# An antibody Fv against an LprI-domain protein

The target was a lysozyme inhibitor LprI N-terminal domain-containing protein: MIMTRTTTTGLGFAILLIAANLAQAASFDCDSKELKADEKAICDNRALNDADVKMVTTFELLSGLLAMGSRGTLQDEQTAWLKKRQECGADATCIKAAYDERLKQLGESYKNINRPL

The starting Fv was: VH: EVQLVESGGGLVQPGGSLRLSCAASGFPFSSKDMNWVRQAPGKGLEWVGEILTTRLGGTTHYAESVKGRFTISRDDSKNSLYLQMNSLKTEDTAVYYCARLGGTISGLSGDYYAFAPWGQGTTVTVSS VL: DIVMTQTPLSLSVTPGQPASISCKSSQSLLYPFGHTMLNWVLQKPGQSPQRLIYEASKRYSGVPDRFSGSGSGTDFTLKISRVEAEDVGVYYCMQDLGDATFGQGTKLEIK

Structure prediction before any mutation:
Amino acid sequence: MIMTRTTTTGLGFAILLIAANLAQAASFDCDSKELKADEKAICDNRALNDADVKMVTTFELLSGLLAMGSRGTLQDEQTAWLKKRQECGADATCIKAAYDERLKQLGESYKNINRPL
Amino acid sequence: EVQLVESGGGLVQPGGSLRLSCAASGFPFSSKDMNWVRQAPGKGLEWVGEILTTRLGGTTHYAESVKGRFTISRDDSKNSLYLQMNSLKTEDTAVYYCARLGGTISGLSGDYYAFAPWGQGTTVTVSS
Amino acid sequence: DIVMTQTPLSLSVTPGQPASISCKSSQSLLYPFGHTMLNWVLQKPGQSPQRLIYEASKRYSGVPDRFSGSGSGTDFTLKISRVEAEDVGVYYCMQDLGDATFGQGTKLEIK
């Protein structure tokens, strides 16, 4: 009696996922139904999304490197800056200028690192 | 209302160990760096160490007087901060406070508190 | 470590008189964009420390306006324009530019 082996090729056909929401900003969820006007504009604009990723990455690295009150000041500046960005509404030019300004501010804070690496 | 409550203080012999706890409420504990500060009897305040948020890797820093003997940890699911003290010395006798230090100033919500975020403290006595 | 030196270590004041406390740091406490990382803390008798002043001159909410801070760089002053009985306690300056360090404290008493 010959045993027939049935191989079930349950190979998951690799579904091509168009990761449309992989462009989400690093600081907020672009799939949220409660996006504010500035957040929606950032999600819909690749250059603004890229600026958000760069800004948040820089901010988080600095937050880990700065000491105590310097870190606290950096975090307070971030909170105030987010409010200013929100005031841009959907104006992409305003939002881009806000990111350019924040990235410059973060560069100045980088010069004030005062801990051993 | 912001509240920090320390516990776990007591009498211990030199060379012994003790673990302090700090229960936090009234603020987003997981988003805040936390500190321990101590005060020896009749003396001034001394910073003991800090722990950063878990998002920043939970990195710790210590005063030189306690480095290698004390360990700070946190459990964000329990809103709790811990201080493990090993190889205790008589010089470690103090009231220990958990605290939020630094210049964290939120804009609209008014994170400024004249009385907080210092806890009431817990007393550690190290003696023979 | 940044060393903080307070003078005087003790101060006895008649109610209604001004008081002044000096604090010196071993290095500049300046952070970019005009932030000076100097704080004042009060510990009233039998109480936990409480915040008074941040960034050298800014009062925390609820702190009476008779408290004022000044200074920059390495030299700082806390002033109480008219001392009241509730102001008794130990005043500490604290820097948070680096890992926090405190001055020795200034005990304020009513005579």

H: and L: mark the binder's heavy and light chains, and target residues have no prefix. Numbering is sequential along each chain.

The site was mostly helical. Initially, H:N35, H:W47 and H:L101 surrounded M68, H:D33 and H:E50 formed salt bridges with R71, and H:R55 paired with E60. The light chain covered G69, S70 and T73, and both chains reached R115.

All structures and effects on binding were computed predictions, not measurements. Each mutant was compared with the template, the best design up to that point.

## The light-chain loops and the heavy-chain contacts beside them

H:G102→L with L:G98→A left predicted binding about the same. Both glycines had only grazed the target near M68, and their replacements did likewise. H:T104 gained packing against G72, but the template stayed.

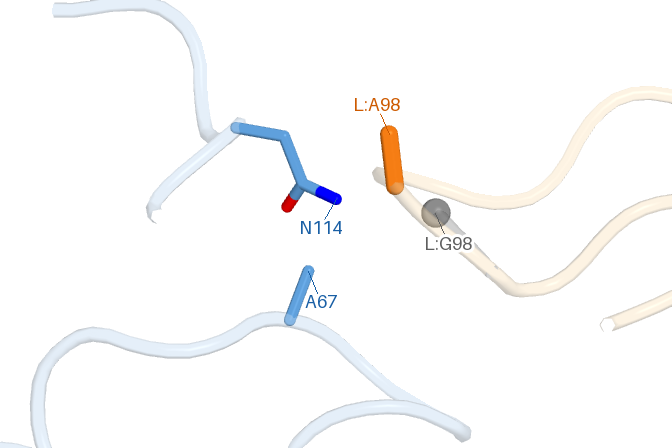
L:G98→A near A67 and N114, with the old residue gray, the new one orange and the target blue. In every panel, a dashed line is a polar contact in that particular model; the text follows the consensus of the predictions, so the two can differ.

L:P32→V with L:E55→D was disfavored by the calculation. Proline had rested against E108 and N112, whereas valine met I113, and the shorter acid lost a faint contact with T73. The binder shifted, gaining heavy-chain bonds to Q75 and D76 and losing those to R115. Neither mutation could be blamed alone.

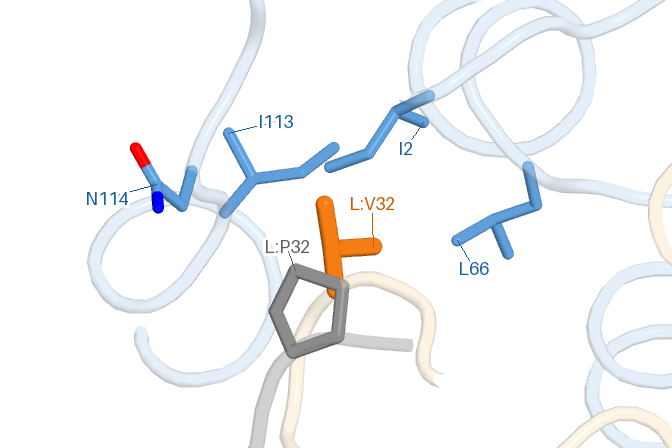
L:P32→V near L66, I113 and N114, with the old binder overlaid on the new pose.

L:D96→E with L:L97→R gave a poorer predicted binder. Glutamate kept the backbone hydrogen bond to G69 but lost the packing there and the bond to S70. Arginine bonded to S70 and the N112 backbone, giving up N114. The longer side chains may have fitted this close approach less well.

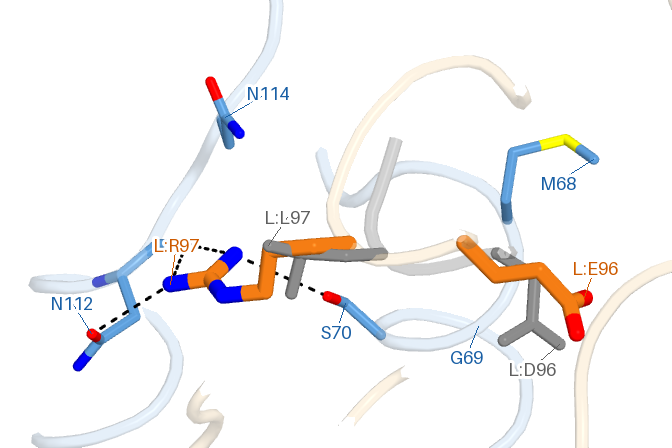
L:D96→E and L:L97→R beside M68, G69, S70, N112 and N114.

H:I105→Y with L:L97→A was favored and became the template. Both positions lost contacts: tyrosine left D76, and alanine released S70 and N114. The binder repositioned, however, so that H:K32 engaged D76 and T79 and H:D33 reached Q75, while H:E50 and H:H61 left R115. The new pose may have supplied the benefit, although a similar exchange had accompanied the disfavored L:P32→V pair.

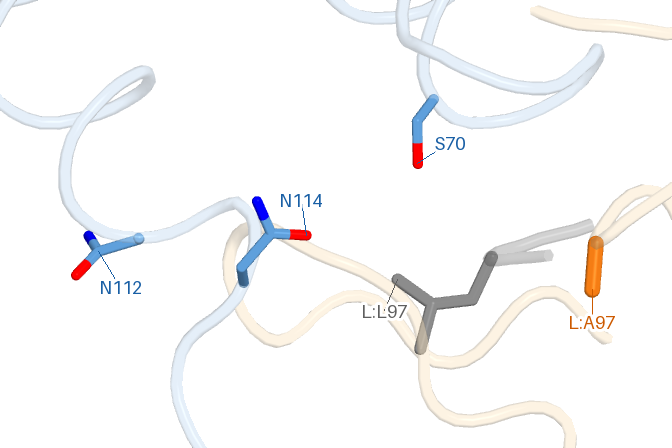
L:L97→A near S70, N112 and N114.

H:D33→N with L:F33→W was strongly disfavored. Neutral asparagine lost the R71 salt bridge and the Q75 hydrogen bonds. Phenylalanine had lain among L66, S109, N112 and I113, but tryptophan sat against E77 and Q105. The pose moved and broke the H:K32 and H:R55 salt bridges too. Lost charge, added bulk or both could have been responsible.

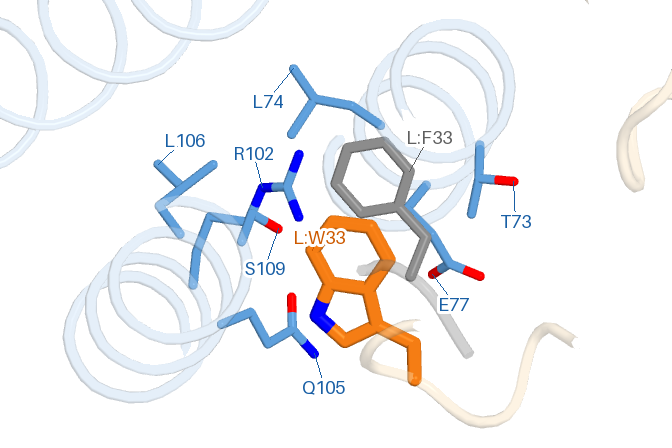
L:F33→W near E77, Q105 and S109, with the old binder overlaid on the new pose.

## The CDR3 loops, from G69 to D76

H:G103→N with L:D96→N produced a far poorer predicted binder. L:N96 preserved the contacts with M68 and G69. H:G103 had skimmed the helix from G69 to D76, whereas its replacement made no stable contact, and the shifted pose separated H:K32 from D76 and T79. There may have been little room for a side chain at H:103.

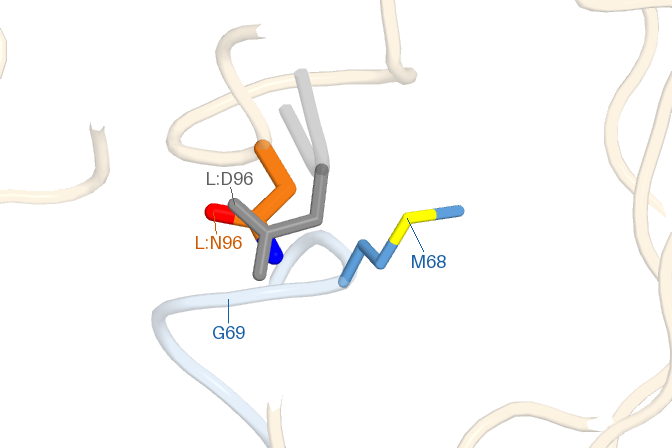
L:D96→N beside M68 and G69.

The calculation favored H:Y112→E with L:D96→H, and both were carried forward. Histidine retained the packing against M68 and G69 and the backbone bond to G69. Glutamate, like tyrosine, only brushed K83, though its charge might have suited that lysine. H:E50 gained packing on M68, while CDR-L1 lost contacts with L66 and A67. These changes did not clearly explain the improvement.

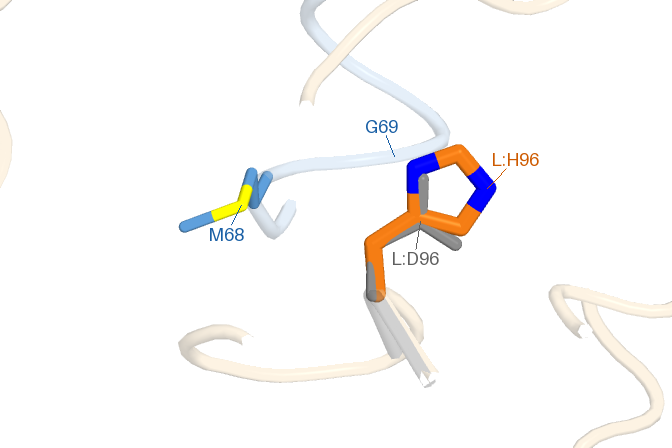
L:D96→H beside M68 and G69.

H:K32→R with H:G103→T was heavily disfavored. Arginine still held D76 and T79 but lost lysine's bond to the Q75 backbone, and H:D33 lost its own backbone bond to Q75. Threonine pressed against D76, where glycine had made only light contact. Crowding at H:103 was again plausible, though never tested alone.

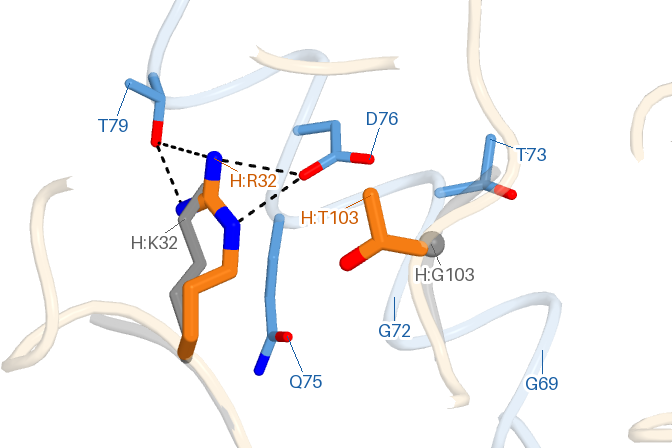
H:K32→R and H:G103→T near G72, Q75, D76 and T79.

H:R100→H with L:A97→I made a much poorer predicted binder. Arginine had formed a salt bridge with D76, which the shorter, largely neutral histidine did not replace. Isoleucine restored a backbone bond to S70, and the heavy chain returned to R115 while losing bonds to Q75 and T79. This resembled the starting arrangement, perhaps reflecting the missing charge or the renewed bulk at L:97.

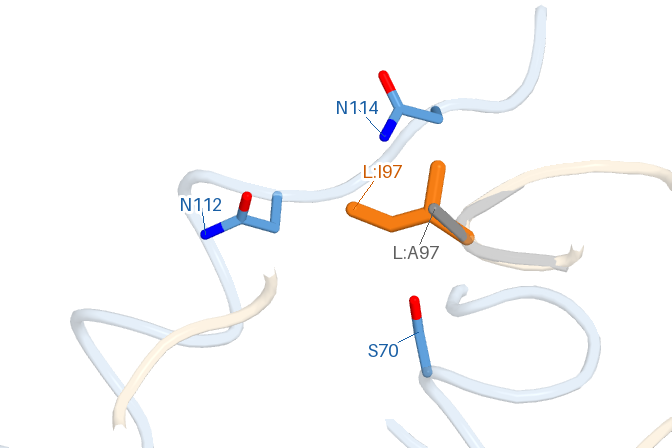
L:A97→I near S70, N112 and N114, with the old binder overlaid on the new pose.

## CDR-L1, between S70 and I113

H:Y113→F with L:Y31→D yielded a better predicted binder and a new template. H:Y113 had lacked a stable contact, but phenylalanine, without the hydroxyl, settled against T79 and K83. On the light chain, aspartate turned a glancing contact with S70 into packing and a hydrogen bond, a natural role for a carboxylate beside serine. L:P32 also gained I113 and L:F33 regained L66. Either mutation could have contributed.

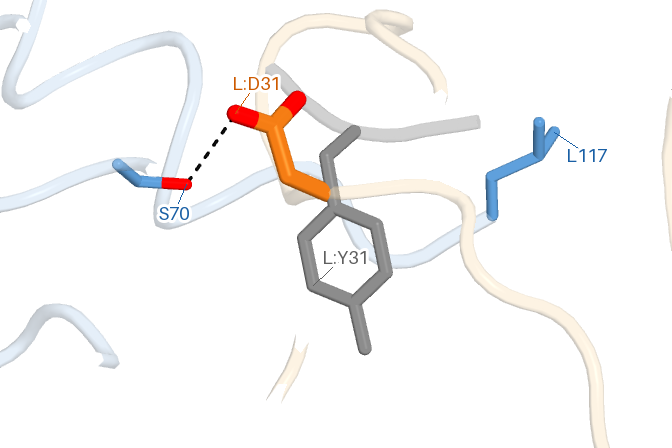
L:Y31→D near S70 and L117.

H:L108→V with L:F33→Y was neutral in the calculation and was not kept. Valine gave up marginal contacts with E77 and A80. Tyrosine stayed against S109, N112 and I113, trading L66 for a hydrogen bond to the S109 backbone, possibly an even exchange.

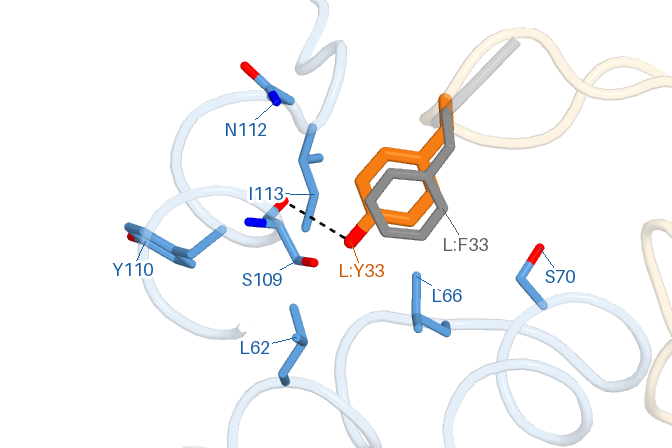
L:F33→Y among L66, S109, N112 and I113.

## The helix face from R71 to E77

H:L52→W with H:T104→Q made little difference to predicted binding, so the template stood. Tryptophan kept leucine's packing on R71 and added G64. Glutamine lost threonine's hydrogen bond to T73, and H:E50 came away from M68. Gains and losses may have cancelled.

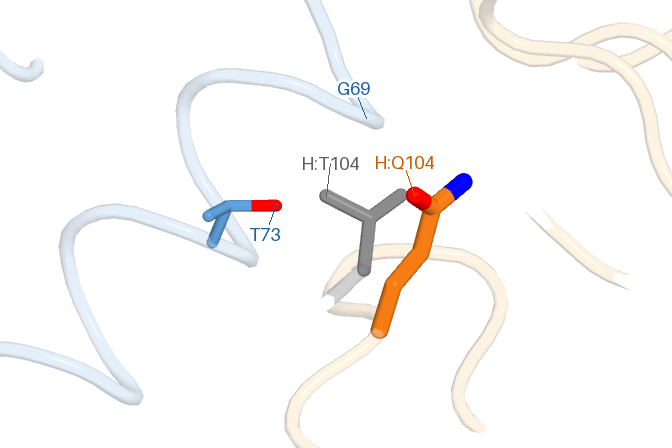
H:T104→Q near G69 and T73.

H:T104→W with H:A114→K was neither favored nor disfavored, and was set aside. Tryptophan replaced the T73 hydrogen bond with packing on T73 and D76 and a backbone bond to D76. Neither residue at H:114 held the target. Threonine's hydroxyl therefore seemed replaceable.

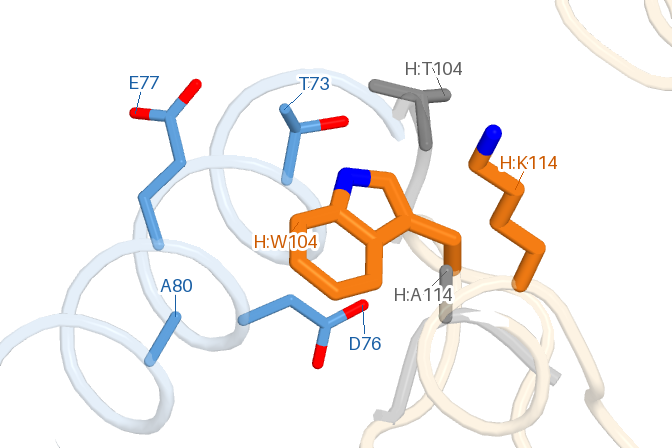
H:T104→W and H:A114→K with T73, D76, E77 and A80, the old binder overlaid on the new pose.

The calculation strongly disfavored H:D33→E with H:R100→Y. Glutamate kept the R71 salt bridge and a side-chain bond to Q75 but lost the backbone bond. Tyrosine still bonded to the G72 backbone, yet offered D76 a hydrogen bond and packing in place of a salt bridge. As with histidine, losing the positive charge at H:100 was a likely cost, though the longer acid could also have mattered.

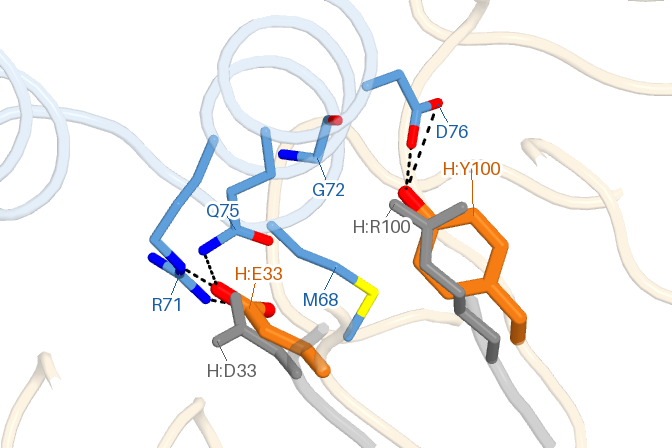
H:D33→E and H:R100→Y near R71, G72, Q75 and D76.

H:Y105→R with L:F33→R gave a comparable predicted binder and was not adopted. H:105 had no lasting contact before or after. L:R33 left L66, N112 and I113 but formed a salt bridge with E77 and a hydrogen bond to S109, so polar contacts apparently compensated for lost packing.

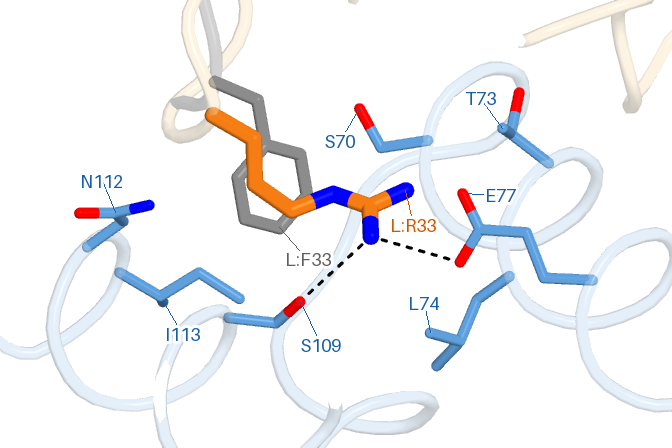
L:F33→R near E77, S109, N112 and I113.

## The whole interface

The best design carried H:I105→Y, H:Y112→E, H:Y113→F, L:Y31→D, L:D96→H and L:L97→A, and was a far better predicted binder than the start, with a confidently modelled interface.

Its sequence was: VH: EVQLVESGGGLVQPGGSLRLSCAASGFPFSSKDMNWVRQAPGKGLEWVGEILTTRLGGTTHYAESVKGRFTISRDDSKNSLYLQMNSLKTEDTAVYYCARLGGTYSGLSGDEFAFAPWGQGTTVTVSS VL: DIVMTQTPLSLSVTPGQPASISCKSSQSLLDPFGHTMLNWVLQKPGQSPQRLIYEASKRYSGVPDRFSGSGSGTDFTLKISRVEAEDVGVYYCMQHAGDATFGQGTKLEIK

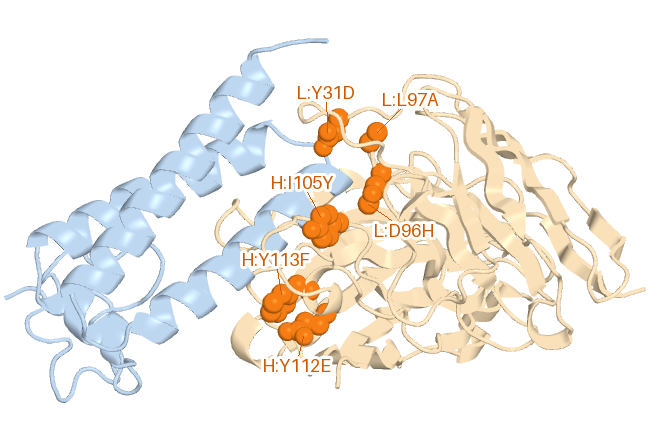
The final complex, with the target pale blue, the binder pale orange and side chains that differ from the start as orange spheres.

The predictions favored matching the target's charges: H:K32 and H:R100 at D76, H:D33 and H:E50 at R71, and H:R55 at E60. Around these, the preferred design packed H:W47 and L:H96 against M68, made backbone bonds to G69 from H:G103 and L:H96, and laid H:F113 on T79 and K83. It also had a small side chain at L:97 and a hydrogen-bond acceptor at L:31 for S70.

H:104 tolerated varied side chains, and L:33 accepted phenylalanine, tyrosine or arginine. The calculation most disfavored mutants that removed the H:R100 charge, altered H:D33 or gave H:G103 a side chain. Because mutations came in pairs, these preferences remained inferences, and partners such as L:F33→W and H:K32→R also warranted caution.